Minibinder design against a rhodanese-related sulfurtransferase

The target is a rhodanese-related sulfurtransferase from an unclassified Hydrogenobaculum.

Target sequence: MLKHTKTLLDVRMDKKEFDVDKVMDMFCCKEYIYIPFDEIVDNENLEYMLDKSKEYFVVCNSGNKSKYVVDMLNSLGFKAFNIEGGLKGLLEDDKLNVS

Starting binder sequence: QSLSEREREILERAARILAKAFREAKEAGSPPKEFIKVFLALRRALAKESPELAKQVRQAFKEMVSDQ

A model of the two together, with the target as the first chain:
């Protein structure tokens, strides 16, 4: 059976620190990649920098920019999934959760 | 590989329609998915043939999502 590497794709424009390992564990990701949203839109060769055998879990602060990135990637033939609510939803709702 | 004058005119008209569609979708906060597909299909040819119009289309898309 083939296993698909799950990759956390961070598209925030202002890259503030967050608990990357915690978010990767939530979505079972093994890899973290950062490509800011403006580069996603501006880079006409983006699809050659990514791997269609992977699953991309796309995150931003609120979940809105990442939704558009997911639409773009899926239109290009990738497997992409939006993290709804973004880091704000995950971190504000997950504060003080003991895990 | 360059486009004919007619092909370039069609490409540029499509790009202007796309930029307008992105600007109009800004208030809705959700672009029609078909316009994203058209943008992706045209972007390389547009960047080669009409770089300034390519920038306008990309800027319109970015502004559509800027209120995140």
């Amino acid at each position: 059976m083939l296993k698909h590497t799950k990759t956390l794709l961070d598209v925030r424009m202002d890259k503030k620190e967050f608990d990357v390992d915690k978010v990767m564990d939530m979505f079972c990701c093994k890899e973290y990649i950062y490509i800011p949203f403006d580069e996603i839109v501006d880079n006409e060769n983006l699809e050659y920098m990514l791997d269609k055998s992977k699953e991309y879990f796309v995150v931003c602060n609120s979940g809105n920019k990442s939704k558009y990135v997911v639409d773009m990637l899926n239109s290009l033939g990738f497997k992409a999934f939006n993290i709804e609510g973004g880091l704000k939803g995950l971190l504000e709702d997950d504060k003080l959760n003991v895990s | 590989q360059s486009l004919s004058e007619r092909e370039r005119e069609i490409l540029e008209r499509a790009a202007r329609i796309l930029a307008k569609a992105f600007r109009e979708a800004k208030e809705a906060g959700s672009p029609p998915k078909e316009f994203i597909k058209v943008f992706l299909a045209l972007r390389r040819a547009l960047a080669k043939e009409s770089p300034e119009l390519a920038k306008q289309v990309r800027q319109a898309f970015k502004e559509m999502v800027s209120d995140q």

Every structure and outcome below was computed, and none was measured.

1. The first step made two swaps in the binder, Pro31→Glu and Glu63→Asp. Predicted binding improved, and this design became the parent, the basis for further swaps. Loop residue 31 still lay against target Tyr68, but now placed a negative charge near target Asp71. Position 63, in helix 3, had no lasting contact in either form. Binder Ile36 lost target Met72, and binder Arg43 lost its salt bridge to target Glu47. These contacts do not explain the gain.

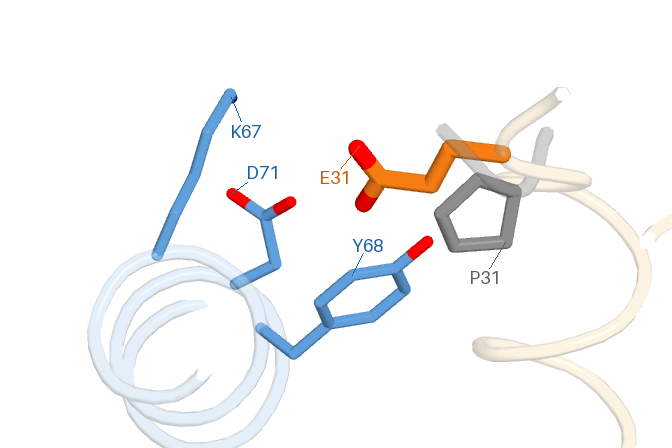
Pro31→Glu beside target Lys67, Tyr68 and Asp71, with the old side chain gray, the new one orange and the target's residues blue. Only one of the repeated predictions is pictured each time, with dashes for its possible hydrogen bonds; some don't hold up in repeat predictions, and the text doesn't count them.

2. Glu31→Lys with Ile36→Val came out behind the parent in the prediction. Binder Lys31 kept target Tyr68 but sat near target Lys67, trading one like-charge neighbor for another. In helix 2, Ile36 had rested on target Tyr68, whereas the shorter valine only grazed target Met72. Either change could have been costly.

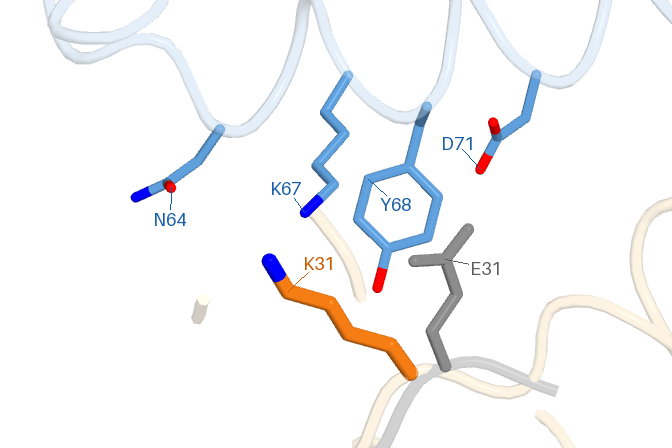
Glu31→Lys with target Asn64, Lys67, Tyr68 and Asp71.

3. With Glu31→Val and Arg43→Lys, the modelled interaction got much weaker. Binder Val31 hardly reached target Tyr68. In helix 2, Lys43 hydrogen-bonded to the backbone of target Val41 and Asn43, but lacked the arginine's packing against target Glu44, which binder Arg44 also lost. Looser packing at both sites may have contributed.

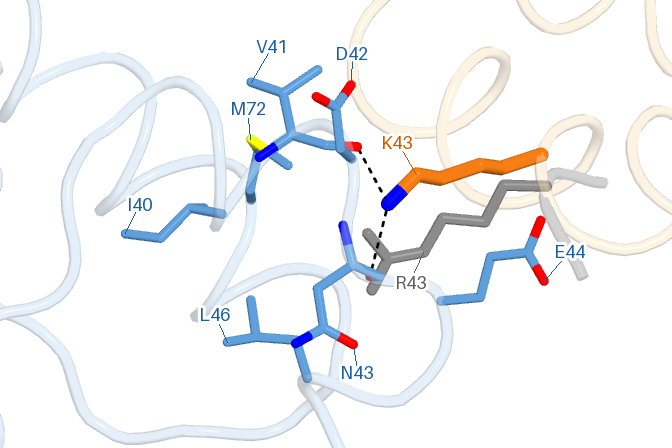
Arg43→Lys beside the target stretch from Ile40 to Glu44.

4. Ile10→Ala and Ser66→Asn left predicted binding essentially unchanged, and the parent was kept. Binder position 10, in helix 1, had no persistent contact with the target. Loop residue Ser66 had brushed target Lys65, and asparagine brushed target Phe37 and Asp38 as well. Such glancing contacts apparently added little.

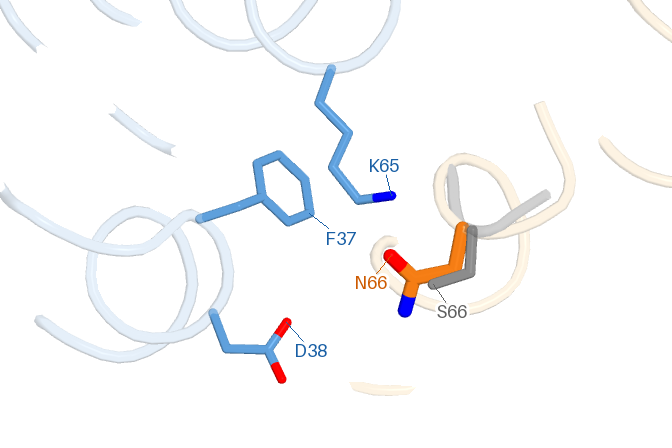
Ser66→Asn near target Phe37, Asp38 and Lys65.

5. Ala47→Gln and Lys62→Val sharply reduced predicted binding, and the binder could not be placed reliably. In the parent, Ala47 of helix 2 just touched target Glu44, while Lys62 of helix 3 lay across target Asp38 and Val41 and formed a salt bridge with Asp42. Valine has neither the reach nor the charge for that role, although the larger glutamine may also have interfered.

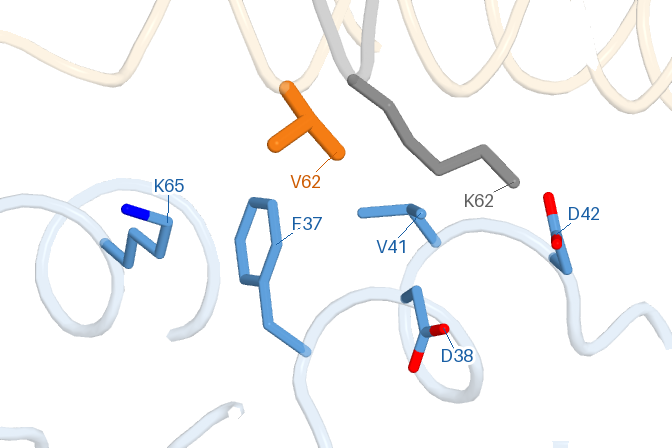
Lys62→Val with target Phe37, Asp38, Val41, Asp42 and Lys65.

6. The pair Lys37→Leu and Val65→Asn fell far behind in the prediction, with no dependable binding geometry. Binder Lys37, in helix 2, had only skimmed target Ser75. Binder Val65, in helix 3, had nestled against target Phe37, Lys65 and Tyr68. A polar amide in that largely nonpolar site seemed the likelier problem, though it was not tested alone.

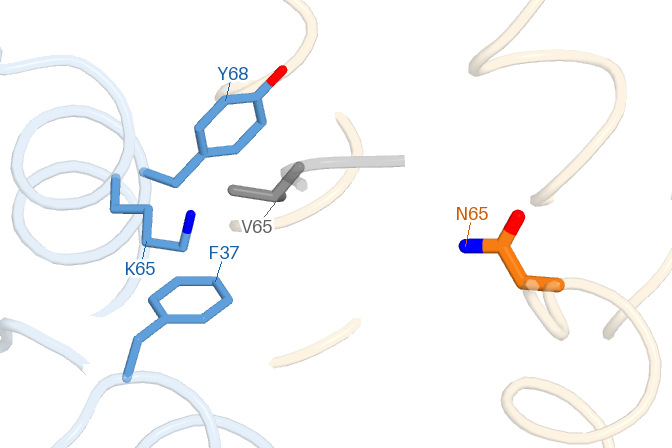
Val65→Asn, overlaid on the parent's pose, with target Phe37, Lys65 and Tyr68.

7. Arg43→Asn together with Val65→Ala made the modelled interaction far weaker. The binder's short Asn43 held no steady contact, giving up the arginine's hold on target Glu44 and the backbone of target Asn43. Ala65 kept target Phe37 and Tyr68 but lost Lys65. Elsewhere, binder Glu31 left target Tyr68 and binder Arg44 stopped packing against target Glu44. Shortening both side chains appeared to loosen the interface broadly.

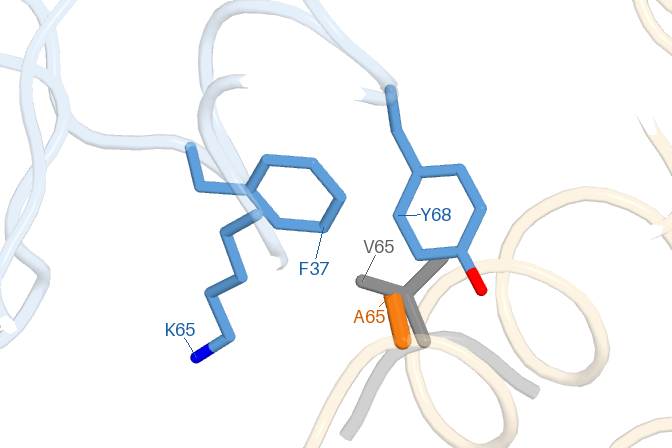
Val65→Ala with target Phe37, Lys65 and Tyr68.

8. After Lys33→Met and Phe39→Leu, both in helix 2, predicted binding was greatly reduced and the pose became uncertain. In the parent, Lys33 had only marginal contact with target Asp71, as did Phe39 with target Val41. Those contacts hardly account for so large a loss. The lysine's charge or the ring's support of the binder's fold may have mattered.

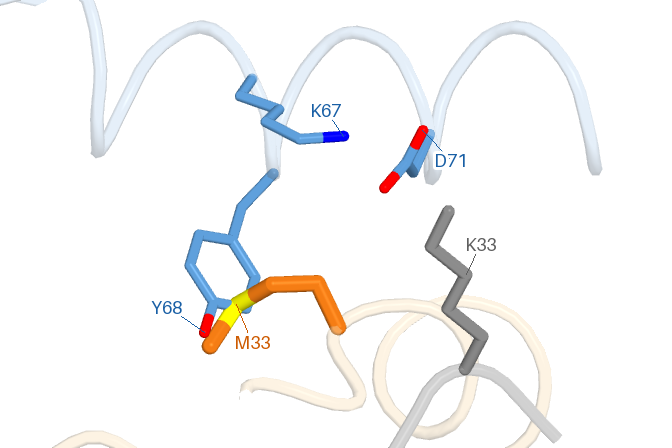
Lys33→Met, overlaid on the parent's pose, near target Lys67, Tyr68 and Asp71.

9. Glu31→Asp and Arg58→Asp put the design far behind in the prediction, without a trustworthy pose. Binder Arg58, in helix 3, had covered target Val41 and paired with target Asp42. Aspartate there would remove the salt bridge and face an acid with an acid, a plausible cause. The shorter Asp31 may also have struggled to reach target Tyr68.

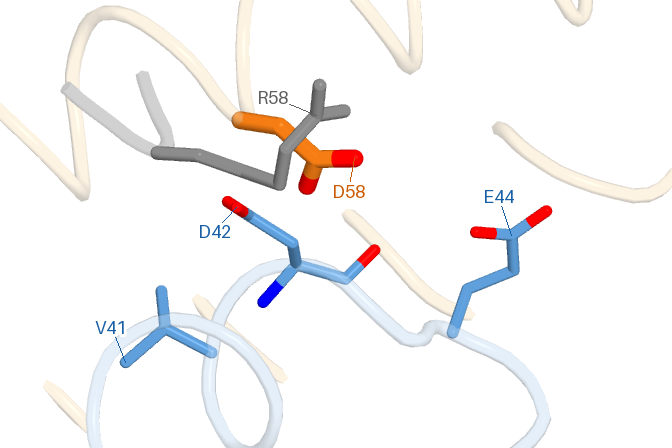
Arg58→Asp, overlaid on the parent's pose, with target Val41, Asp42 and Glu44.

10. Glu31→Lys with Ala54→Ser strengthened the modelled interaction, and this design became the new parent. Binder Lys31 packed against target Tyr68 and Asp71 and formed a salt bridge with Asp71, replacing the earlier like-charge pairing. Position 54, in helix 3, made no lasting contact before or after. The bridge was the natural explanation, but the same lysine had not formed it alongside Val36 in step 2, so its value seemed to depend on its surroundings.

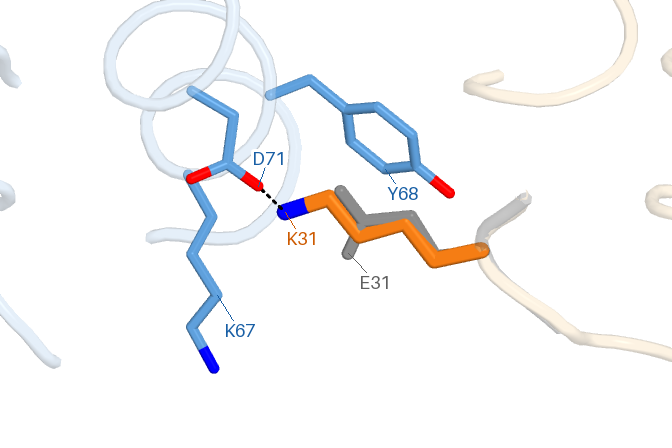
Glu31→Lys with target Lys67, Tyr68 and Asp71.

11. Predicted binding dropped steeply with Pro32→Thr and Ala47→Ser. Binder Ser47 hydrogen-bonded to target Glu44, where alanine had packed. Pro32 had no steady target contact, and threonine only grazed target Tyr68 and Asp71. Next door, however, Lys31 lost both those residues, including its salt bridge, while binder Ile36 gained target Asp71 and Met72. Proline restricts the backbone, so it may have been holding the loop in position.

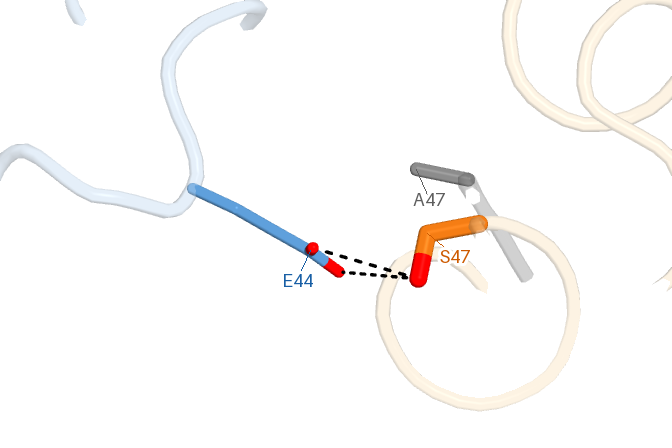
Ala47→Ser beside target Glu44.

12. Ile36→Val with Ala47→Ser came out behind in the prediction. Binder Val36 touched target Asp71 and Met72 as well as Tyr68, and Ser47 again hydrogen-bonded to target Glu44. Yet binder Lys31 lost its bridge to target Asp71, and binder Arg44 no longer packed against target Glu44. As in step 2, valine at 36 coincided with an unpaired Lys31.

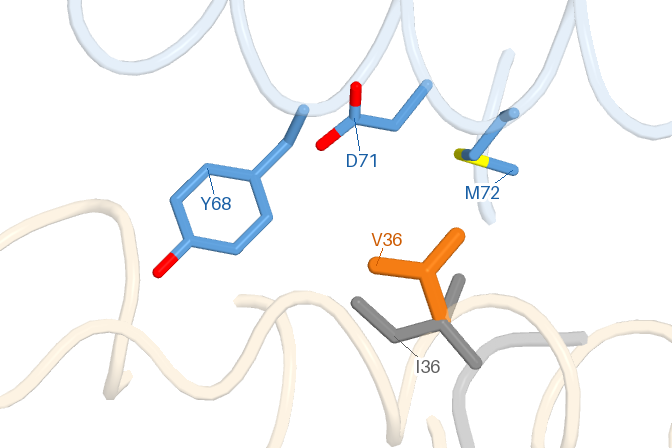
Ile36→Val with target Tyr68, Asp71 and Met72.

13. The modelled interaction got much weaker with Pro32→Thr and Glu34→Gly. Binder Thr32 merely brushed target Tyr68, and position 34, in helix 2, stayed off the target. The bridge from binder Lys31 to target Asp71 vanished again, as did binder Arg44's packing against target Glu44. Removing a proline and placing glycine in a helix could each have made this region too flexible.

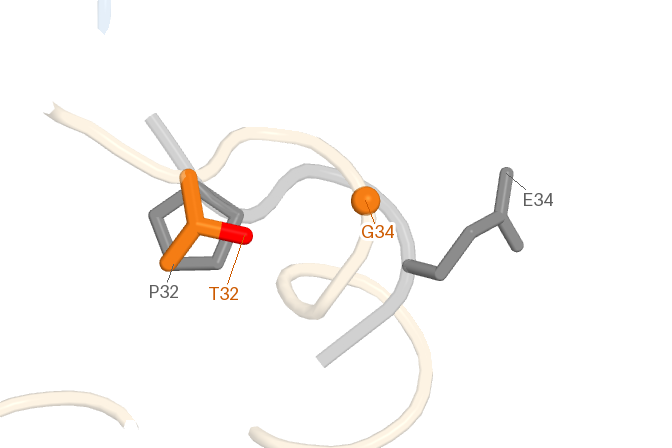
Pro32→Thr and Glu34→Gly, with no target residue near enough to be drawn.

14. Ala28→Gln and Ala47→Ser finished about level with the parent in the prediction and were not carried forward. Binder position 28, in helix 1, remained clear of the target, and Ser47 touched target Glu44 only lightly. Serine thus seemed tolerable, which pointed to Thr32 and Val36 as the likelier liabilities in steps 11 and 12.

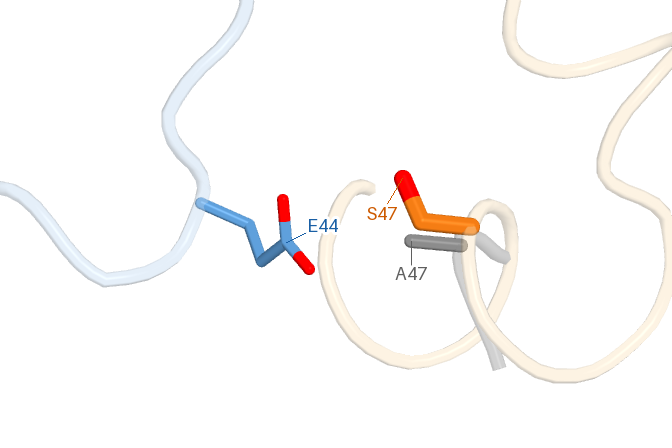
Ala47→Ser next to target Glu44.

15. Ala47→Val and Met64→Asn reduced predicted binding by a wide margin. Binder Val47 packed against target Glu44, as alanine had. In helix 3, Met64 had lain against target Tyr68, and asparagine made a hydrogen bond to it instead. Binder Lys31 lost target Asp71, and binder Arg44 lost its packing against target Glu44. The polar bond may have been a poor substitute for covering the ring, or valine may have crowded its neighbors.

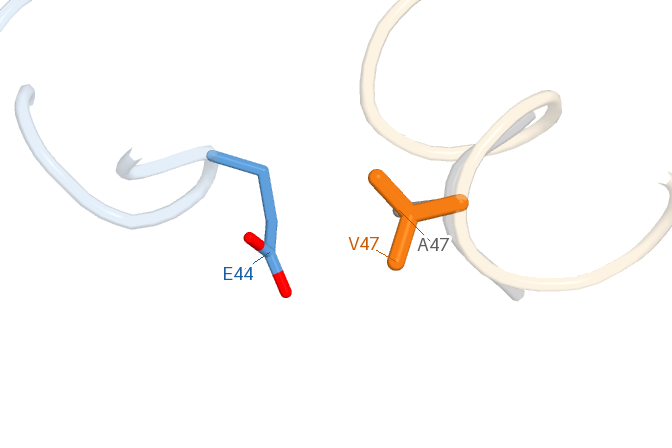
Ala47→Val beside target Glu44.

16. With Leu40→Val and Arg58→His, the design landed far behind in the prediction and had no credible pose. Binder Leu40, in helix 2, had met the hydrophobic pair of target Met72 and Leu76, which valine would reach less easily. Histidine, shorter than arginine and mostly neutral, would be a poor partner for target Asp42. Either loss could have been enough.

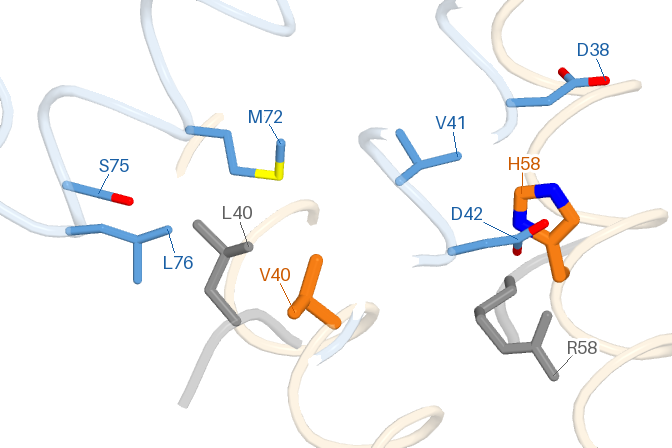
Arg58→His and Leu40→Val with target Asp38, Val41, Asp42, Met72, Ser75 and Leu76.

17. Arg43→Lys and Val65→Ala weakened the modelled interaction severely. In this parent, binder Arg43 hydrogen-bonded to the backbone of target Ile40, Val41 and Asn43. Lysine lost Ile40 and leaned on target Asp42 in place of Glu44. Binder Ala65 again missed target Lys65, and binder Arg44 lost its hydrogen bond to target Asn45. Keeping the positive charge at 43 and a nonpolar group at 65 was apparently not sufficient.

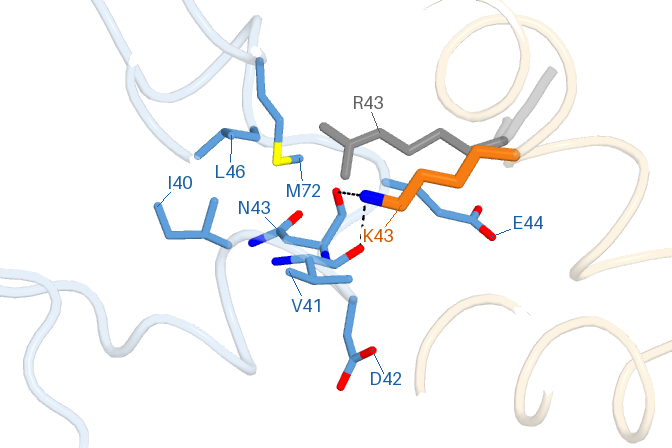
Arg43→Lys with target Ile40, Val41, Asp42, Asn43 and Glu44.

18. Predicted binding was strongly reduced by Arg43→Lys with Ala47→Phe. Binder Lys43 formed a salt bridge with target Glu44, but kept its backbone hydrogen bond only to target Val41. Phe47 packed against target Glu44, while binder Arg44 ceased to. Binder Lys31 lost its bridge to target Asp71, and binder Lys33 came near the like-charged target Lys67. Arginine's broad guanidinium group probably suited the target backbone better, though the bulky ring may have shared the blame.

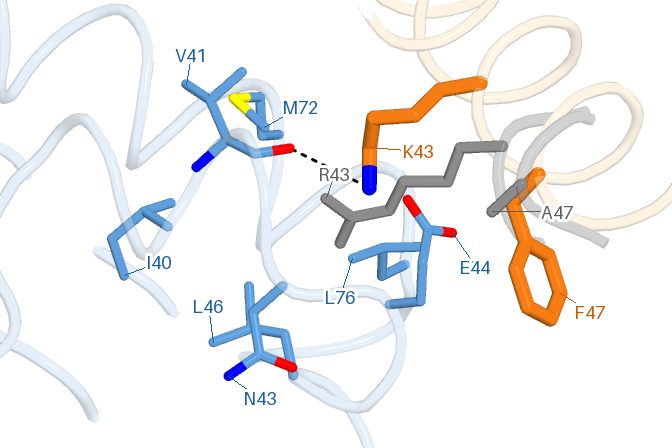
Arg43→Lys and Ala47→Phe with target Ile40, Val41, Asn43, Glu44 and Leu46.

The best design overall came from step 10. It differed from the start by Pro31→Lys, Ala54→Ser and Glu63→Asp, had a confidently modelled interface, and came out far ahead of the start in the prediction.

Final binder sequence: QSLSEREREILERAARILAKAFREAKEAGSKPKEFIKVFLALRRALAKESPELSKQVRQAFKDMVSDQ

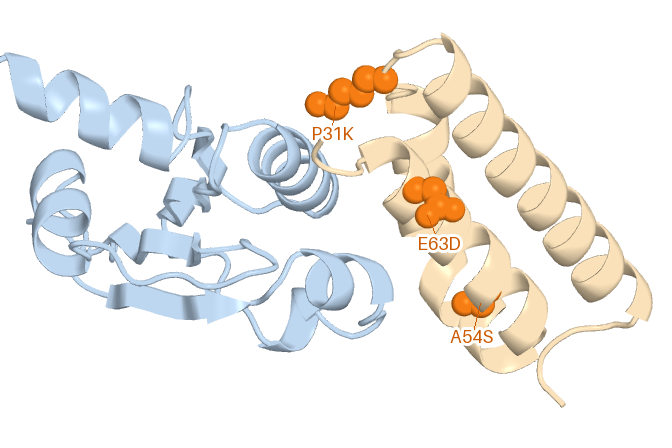
The final complex, with the target pale blue, the binder pale orange and the side chains that differ from the start as orange spheres.

Because swaps came in pairs, the preferences of single positions remain inferences. The predictions favor a nonpolar center, with binder Leu40 against target Met72 and Leu76, Phe39 against target Val41, and Ile36, Met64 and Val65 around target Tyr68. Binder Phe61, never swapped, spanned target Phe37, Val41, Tyr68 and Met72.

Around that center, the predictions favor long, positive side chains. Binder Arg58 and Lys62 paired with target Asp42, and Lys31 with target Asp71, probably helped by Pro32 and Ile36. Position 43 was best served by arginine, which bonded to the target backbone at Ile40, Val41 and Asn43. Binder Arg44, also never swapped, engaged target Glu44, Asn45 and Tyr48, and a small residue, alanine or serine, suited binder position 47.

The predictions argue against shrinking the central side chains or making them polar, removing the positive charges facing target Asp42, replacing binder Arg43 even with lysine, and loosening the loop around Lys31. New hydrogen bonds did not make up for such losses in the modelled interaction.